# Editing a minibinder against a malectin-like domain

The target is a malectin-like domain-containing protein from the BOP clade.

Target sequence: MERWLLLLLLFAVGLLQARAQPDSKGFISIDCGIPPKTRYVDNDTKISYAADDGFTDGGSNHNVSPEYIDPLLSPRYYNVRAFPDGGRRNCYTLRSLVAGSKYLIRATFMYGNYDGLSKLPVFGLYIGVNFWTTVNITSPIETEVKEAIVMVPDDFVQVCLINTGSGMPFISGLDLRPLENRLYPQI

Starting binder sequence: MIPIYNVEEVSLISDDDDDDDDDFTLIIILNGVKITLISNSDDDDDDDEQKAMIKDTKKIFEWREQFR

Predicted complex (target, then binder):
Amino acid sequence: MERWLLLLLLFAVGLLQARAQPDSKGFISIDCGIPPKTRYVDNDTKISYAADDGFTDGGSNHNVSPEYIDPLLSPRYYNVRAFPDGGRRNCYTLRSLVAGSKYLIRATFMYGNYDGLSKLPVFGLYIGVNFWTTVNITSPIETEVKEAIVMVPDDFVQVCLINTGSGMPFISGLDLRPLENRLYPQI
Amino acid sequence: MIPIYNVEEVSLISDDDDDDDDDFTLIIILNGVKITLISNSDDDDDDDEQKAMIKDTKKIFEWREQFR
Repeated sequence: MERWLLLLLLFAVGLLQARAQPDSKGFISIDCGIPPKTRYVDNDTKISYAADDGFTDGGSNHNVSPEYIDPLLSPRYYNVRAFPDGGRRNCYTLRSLVAGSKYLIRATFMYGNYDGLSKLPVFGLYIGVNFWTTVNITSPIETEVKEAIVMVPDDFVQVCLINTGSGMPFISGLDLRPLENRLYPQI
Repeated sequence: MIPIYNVEEVSLISDDDDDDDDDFTLIIILNGVKITLISNSDDDDDDDEQKAMIKDTKKIFEWREQFR
């Protein structure tokens, strides 16, 4: 008797988790490289993080090596998604945005020797077709944070990692937050 | 083409009496350009753009404080 109701509940939960929808505040918060369909709430910040399986379809999940895990470190640095040998462009697609709105996009990185190769990568980040910045990993234990303010013309935006031939692109976390319109209009 | 404004630095500077007023200074560096935003509680003629800029810059600062 309860199988049909259980299937309906699993379907509904799967739809919510698999859809790249912002929450009620317009936030998208992704812990890259954790198991598919996983979600958790950070006890310190109360932010709900989702796995990235609904935002990208390439690469592979990895755990940061245990020797680089620090209890004071945000849990989103414990895992990465890496894009080995894949095409030179791998993208996250953030959907259900308000066209013409300004957003803060944050990408976070800690290598943590997740692949055991001790090879510090350098790779590019793009927003859509526009160059954003270069991620230059100089230490396995240091975190890198890249943030950008953008006006998104469509109801979606892509954040792409570009293989530059120096190690393997990877990512620990990706966040999006809505901002007020007209923020910094004269820059 | 989407303009991209790299957020290179966000800092908040407040007086020693931070917990008894809302006067503070925010500094944000976007694409190498330093923008200083001063919040004073004594002026009602701040426009909506200035208020929004201060509000969102403070949010970005607070959001950065979540990382070590």

The structures and the changes in binding described here all come from a structure prediction model's view of the interface; none has been measured.

1. What does a much larger, aromatic side chain do at position 7? The edit is V7Y, in the binder's N-terminal loop. Val7 packs against the target's Glu147, Ala148 and Ile149, and its backbone hydrogen-bonds with the backbone of Glu147. The edit is computed to be strongly unfavorable, so the starting design remains the working design. The model no longer places residue 7 with any confidence. Tyrosine's extra bulk may be too much for a spot that a compact valine fills.

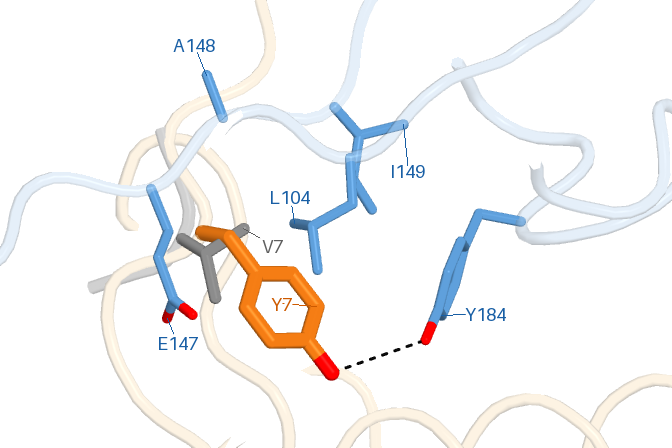
V7Y close-up, with the old side chain in gray, the new one in orange and target residues, including Glu147, Ala148 and Ile149, in blue. Throughout, dashed lines are the polar contacts of just the one model drawn; some don't hold up in repeat predictions, and the text doesn't count them.

2. Can proline stand in for leucine in the binder's second strand? The edit is L30P. Leu30 lies against the target's Tyr184 and Ile187, a greasy contact on the sheet side of the interface. This design, too, is computed to be strongly unfavorable and is dropped. Residue 30 has no reliable placement afterwards. A likely reason is that proline, which lacks the backbone N-H that strands use for pairing, disturbs the strand itself.

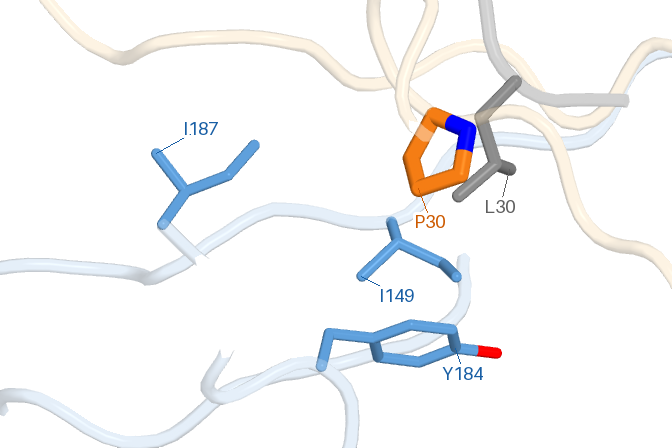
L30P close-up, with target residues Ile149, Tyr184 and Ile187.

3. How does the interface respond to a new negative charge at one end of the chain and the loss of a positive one at the other? The edits are N6D, in the N-terminal loop, and R68S, at the last residue. Asn6 hydrogen-bonds to the target's Trp132, while Arg68 packs on Leu72. Together the edits are computed to be unfavorable, and the working design stands. Asp6 keeps the hydrogen bond and also packs on Trp132, whereas Ser68 has no lasting contact. The lost Arg68 contact may contribute, but the pair can't be separated.

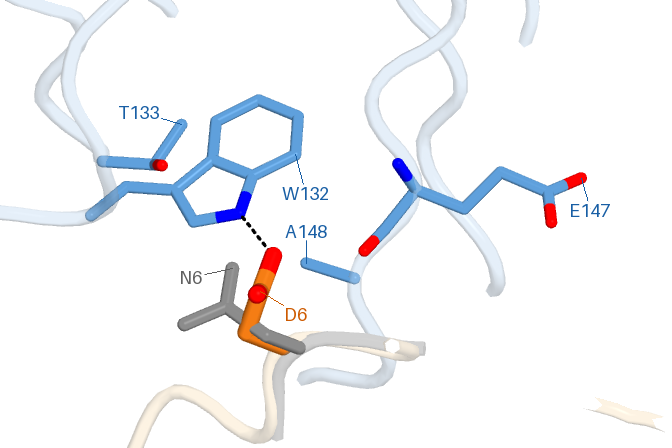
N6D close-up, with target residues Trp132, Thr133, Glu147 and Ala148.

4. What if two isoleucines become polar? The edits are I4Q, in the N-terminal loop, and I60N, in the helix. Ile4 nestles among the target's Ile127, Asn130, Trp132 and Val150; Ile60 only grazes Leu104 and Ile149. The pair is computed to be strongly unfavorable and isn't kept. Neither new residue is placed with confidence. Polar side chains probably suit these largely hydrophobic surroundings poorly, though the design doesn't show which edit matters more.

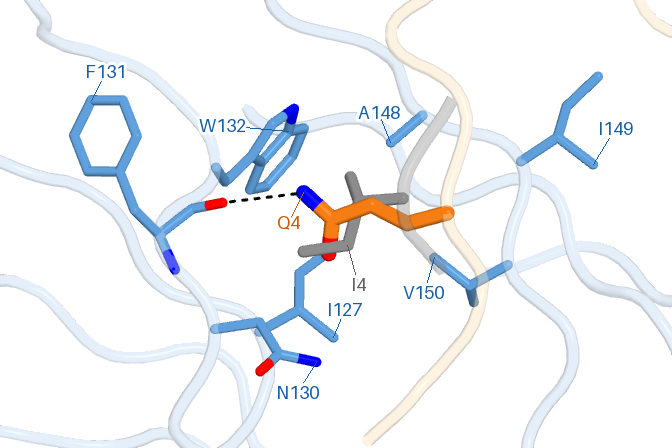
I4Q close-up, with target residues including Ile127, Asn130, Trp132 and Val150.

5. Does it matter which positive residue ends the chain? The edit is R68K, which keeps the charge but changes the side chain. Arg68 packs on the target's Leu72. The edit is computed to be favorable, so R68K is carried forward into the working design. Lys68 itself has no steady contact with the target. Nearby, Gln66 now packs on Ile47, and Phe67 gains a backbone hydrogen bond to Arg76 and packing on Asp175, while some other contacts are lost. These shifts accompany the gain, but they don't clearly explain it.

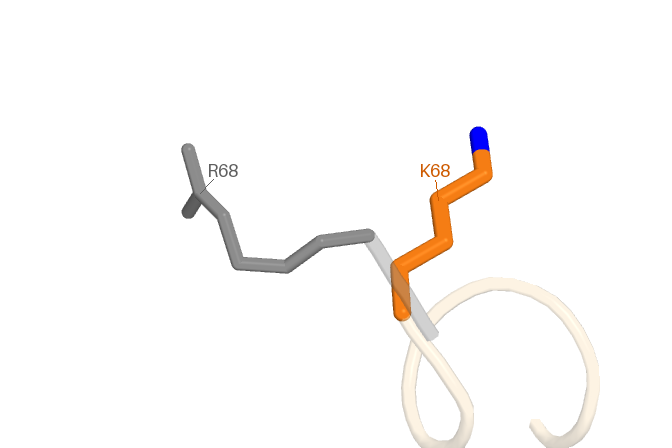
R68K close-up, with the old binder laid onto the new pose and no target residue close enough to be drawn.

6. What does more positive charge along the helix do? The edits are K59R, which preserves a charge, and E62K, which reverses one. In the working design Lys59 lightly touches the target's Glu180, and Glu62 has no steady partner. The combination is computed to be unfavorable, and neither edit is kept. Arg59 shifts to faint contacts with Phe27 and Pro178, and Lys62 still touches nothing steadily. The contacts don't account for the result, nor do they say which edit is responsible.

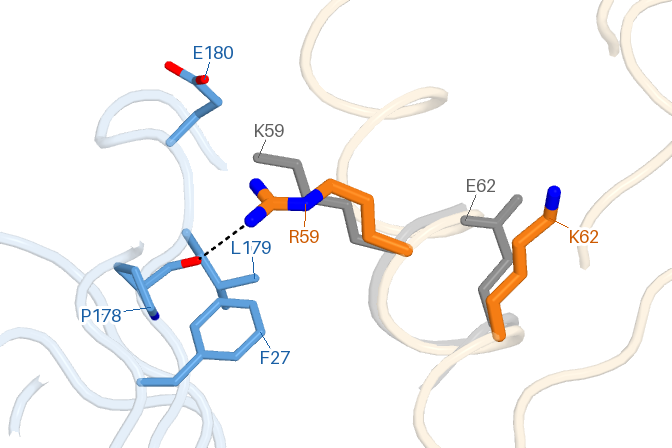
K59R and E62K close-up, with target residues Phe27, Pro178, Leu179 and Glu180.

7. Could two larger hydrophobic side chains help, one in the sheet and one on the helix? The edits are V33Y, in the third strand, and D56I. Val33 packs on the target's Ile187. Asp56 packs on Leu179 and Glu180 and hydrogen-bonds to the backbone of Glu180, despite sitting near that residue's like charge. The pair is computed to be strongly unfavorable, and the working design is unchanged. Tyr33 loses its steady contact, and Ile56 keeps only Leu179. Isoleucine can't replace the side-chain hydrogen bond, which may be part of the cost.

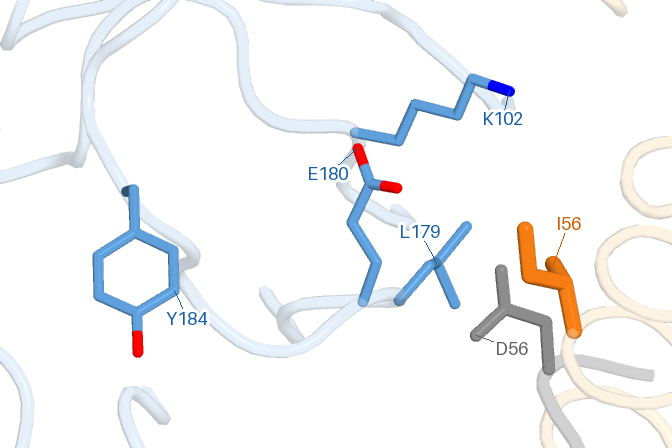
D56I close-up, with target residues Lys102, Leu179, Glu180 and Tyr184.

8. What happens when two acidic residues leave the helix together? The edits are E49R and D56V. Glu49 brushes the target's Arg182, and Asp56 has the Glu180 contacts just described. The design is computed to be unfavorable and goes no further. Arg49 now packs on Arg182 and Pro185, while Val56 packs on Leu183 without the hydrogen bond to Glu180's backbone. Placing arginine against arginine brings like charges together, a plausible penalty, but the loss of Asp56 could matter just as much.

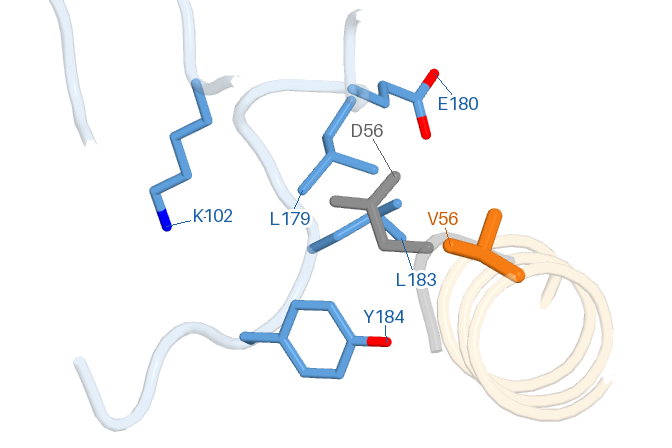
D56V close-up, with target residues including Leu179, Glu180, Leu183 and Tyr184.

9. Would an aromatic ring at position 6 make good use of the target's Trp132? The edit is N6F, made alone. Asn6 meets that tryptophan through a hydrogen bond. The swap is computed to be strongly unfavorable, so asparagine stays. Phe6 does pack on Trp132, but the hydrogen bond is gone, and Gln66 at the far end of the binder loses its contacts with Thr45 and Ile47. The new packing apparently doesn't make up for the lost polar contact.

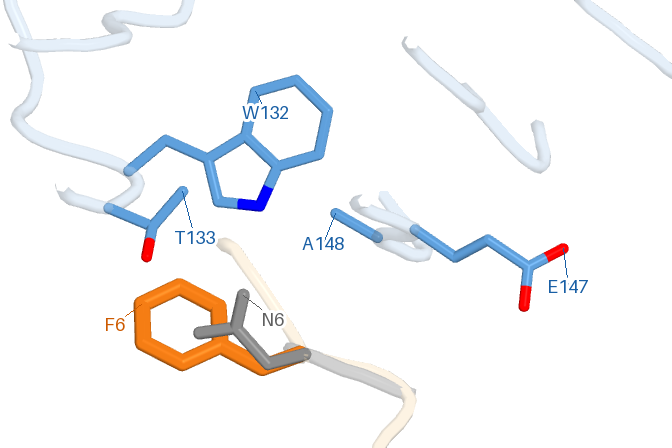
N6F close-up, with target residues Trp132, Thr133, Glu147 and Ala148.

10. What comes of enlarging one aromatic residue while removing another? The edits are Y5W, in the N-terminal loop, and F67N, near the end of the helix. Tyr5 pairs backbone to backbone with the target's Ile149 and packs on Ile149 and Ile187. Phe67 packs on Ile47, Arg106, Asp175 and Arg177, with a backbone hydrogen bond to Arg76. The pair is computed to be unfavorable and is set aside. Trp5 keeps its predecessor's contacts and adds a hydrogen bond to the backbone of Pro185; Asn67 retains only the backbone bond. The lost packing at 67 is the likelier cause, though Y5W isn't cleared.

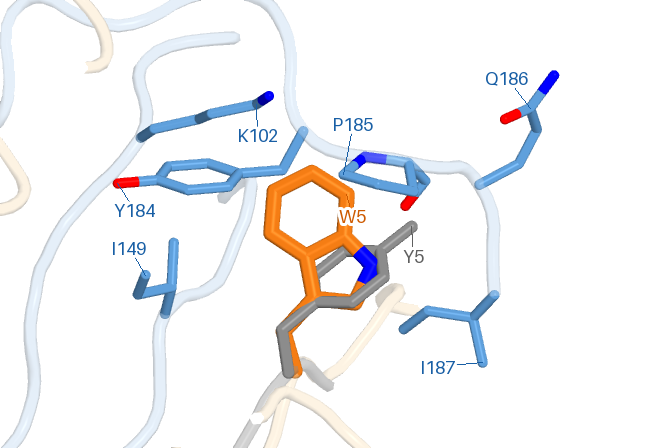
Y5W close-up, with target residues including Ile149, Tyr184, Pro185 and Ile187.

11. Can small hydroxyl-bearing residues serve on the helix? The edits are A52T and F67S. Ala52 packs on the target's Glu180 and Arg182, and Phe67 has the broad contacts listed above. Together they are computed to be unfavorable, leaving the working design as it was. Thr52 keeps Glu180 but not Arg182. Ser67 holds the backbone bond to Arg76 and gains a hydrogen bond to Arg106, yet all of the ring's packing disappears. That loss of surface may outweigh the new bond, although A52T could contribute.

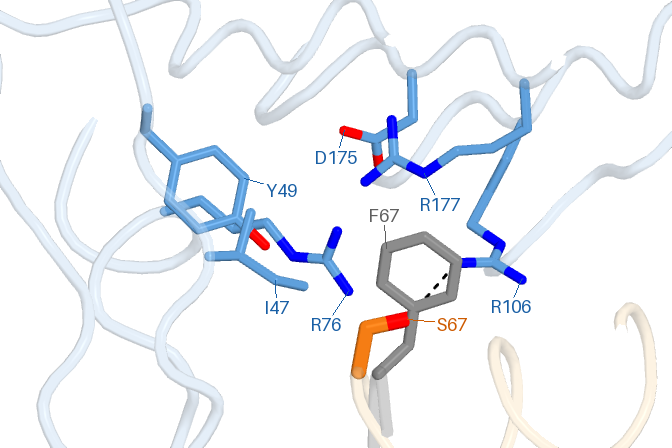
F67S close-up, with target residues including Ile47, Arg76, Arg106, Asp175 and Arg177.

12. Is methionine a fair substitute for leucine at position 30? The edit is L30M, a change of shape between two hydrophobic residues. Leu30 packs on the target's Tyr184 and Ile187. The swap is computed to be unfavorable, and leucine remains. Met30 still packs on Tyr184 but no longer on Ile187. The lost contact fits the outcome, suggesting that shape counts here as well as greasiness.

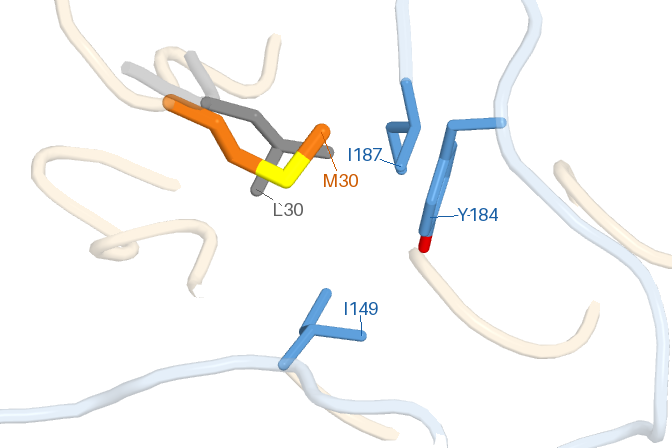
L30M close-up, with target residues Ile149, Tyr184 and Ile187.

13. Does the charge at position 59 matter when its contact is so slight? The edit is K59V, on the helix. Lys59 just grazes the target's Glu180. Replacing it is computed to be strongly unfavorable, and lysine is retained. Val59 has no steady contact, and Trp63 trades its packing on Phe27 and Leu179 for Arg106 and Asp175. Losing a positive charge near Glu180 is a reasonable suspect, but so faint a contact hardly explains so large a drop.

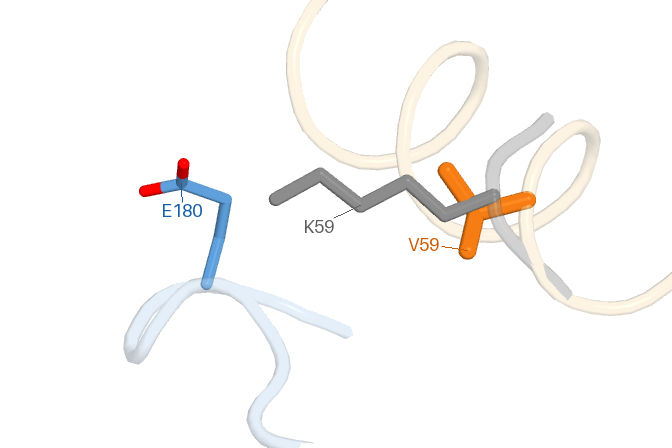
K59V close-up, with target residue Glu180.

14. What does a wider aromatic ring do at position 67? The edits are F67W and D17G, the latter in a loop where Asp17 has no steady target contact. Phe67 packs on the target's Ile47, Arg106, Asp175 and Arg177, and its backbone bonds to Arg76. The pair is computed to be favorable, so both edits join R68K in the working design. Trp67 keeps the backbone bond, gives up Ile47, and adds packing on Leu104 and a hydrogen bond to Asp175. Its larger surface is a likely source of the gain; Gly17 touches nothing, but its share is untested.

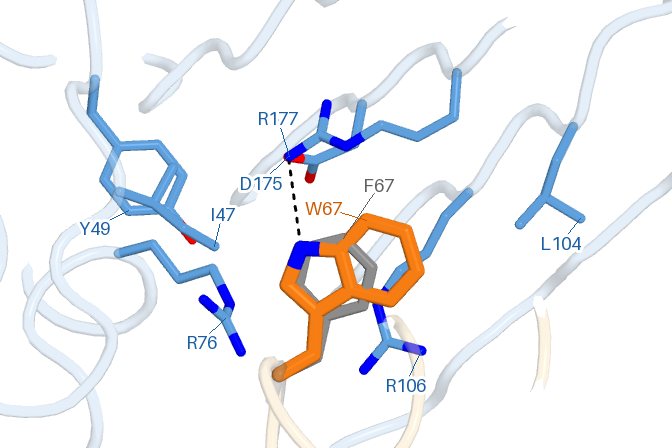
F67W close-up, with target residues including Arg76, Leu104, Arg106, Asp175 and Arg177.

15. Does a single hydroxyl group at position 52 change anything? The edit is A52S, on the helix. Ala52 makes only light contact with the target's Glu180 and Leu183. The edit is computed to be neutral, and the working design keeps its alanine. Ser52 lightly touches Glu180 and Asn181 instead. One faint set of contacts replaces another, which agrees with the flat result.

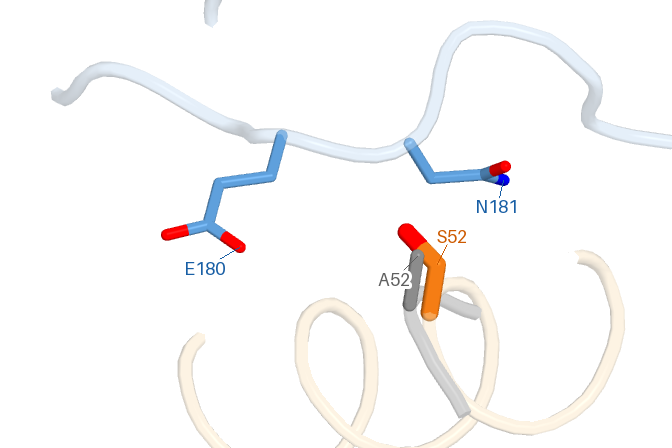
A52S close-up, with target residues Glu180 and Asn181.

16. How does arginine at 59 fare alongside a new acid in a distant loop? The edits are K59R and N40D. Lys59 lightly touches the target's Pro178, Leu179 and Glu180, while Asn40 has no steady contact. The pair is computed to be neither favorable nor unfavorable, and the working design stays put. Arg59 now hydrogen-bonds to the backbone of Pro178, and Asp40 still touches nothing. Why the extra bond brings no predicted gain isn't clear from the contacts.

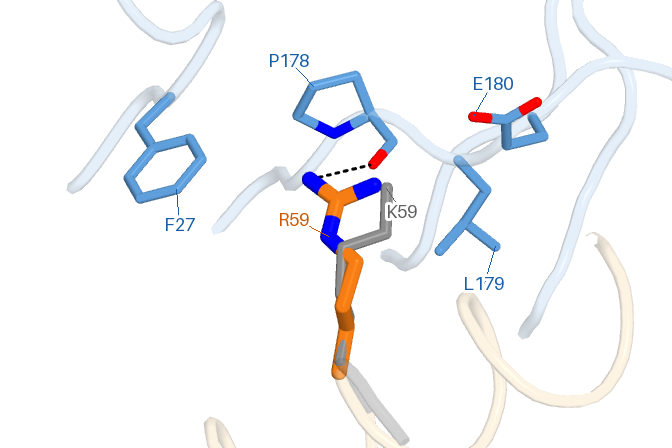
K59R close-up, with target residues Phe27, Pro178, Leu179 and Glu180.

The best design overall is therefore the one carrying R68K, D17G and F67W. Compared with the start, it is computed to be strongly favorable.

Final binder sequence: MIPIYNVEEVSLISDDGDDDDDDFTLIIILNGVKITLISNSDDDDDDDEQKAMIKDTKKIFEWREQWK

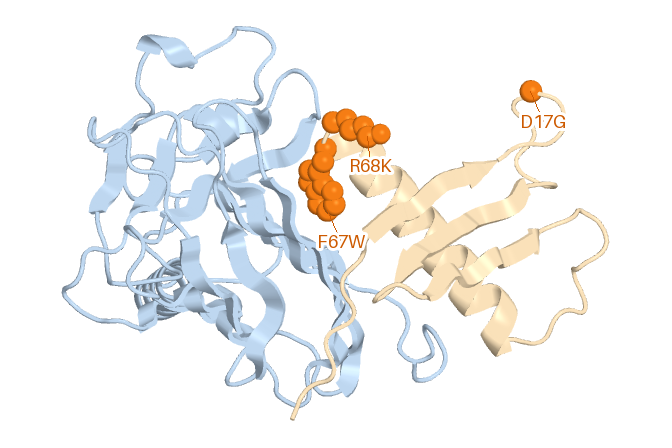
The whole final complex, with the target in pale blue, the binder in pale orange and the side chains that differ from the start as orange spheres.

What does this target want from a binder? The predictions favor an N-terminal loop with a compact hydrophobic residue at 7 and, less certainly because I4Q came with I60N, a hydrophobic one at 4. Between them, Asn6 suits Trp132: phenylalanine does badly there, and aspartate was tried only alongside R68S. In the sheet, Leu30 serves Tyr184 and Ile187 better than methionine or proline does.

On the helix, position 67 favors a large aromatic side chain beside Leu104, Arg106, Asp175 and Arg177. Asparagine, serine and tryptophan all point that way, though each came with a second edit. Asp56 seems worth keeping for its bond to Glu180's backbone, with the same caution. Position 59 favors a positive charge over valine, while 52 tolerates serine. Lysine is preferred to arginine at 68, for reasons the contacts leave open. The salt bridges from Lys55 to Glu180 and from Arg64 to Glu147 persist in the final design, but no edit tests them.

The predictions advise against bulk at 7, proline in the second strand, and trading a polar contact for greasy surface at 6. More broadly, a new hydrogen bond is no guarantee of a better design, particularly when packing is lost to gain it.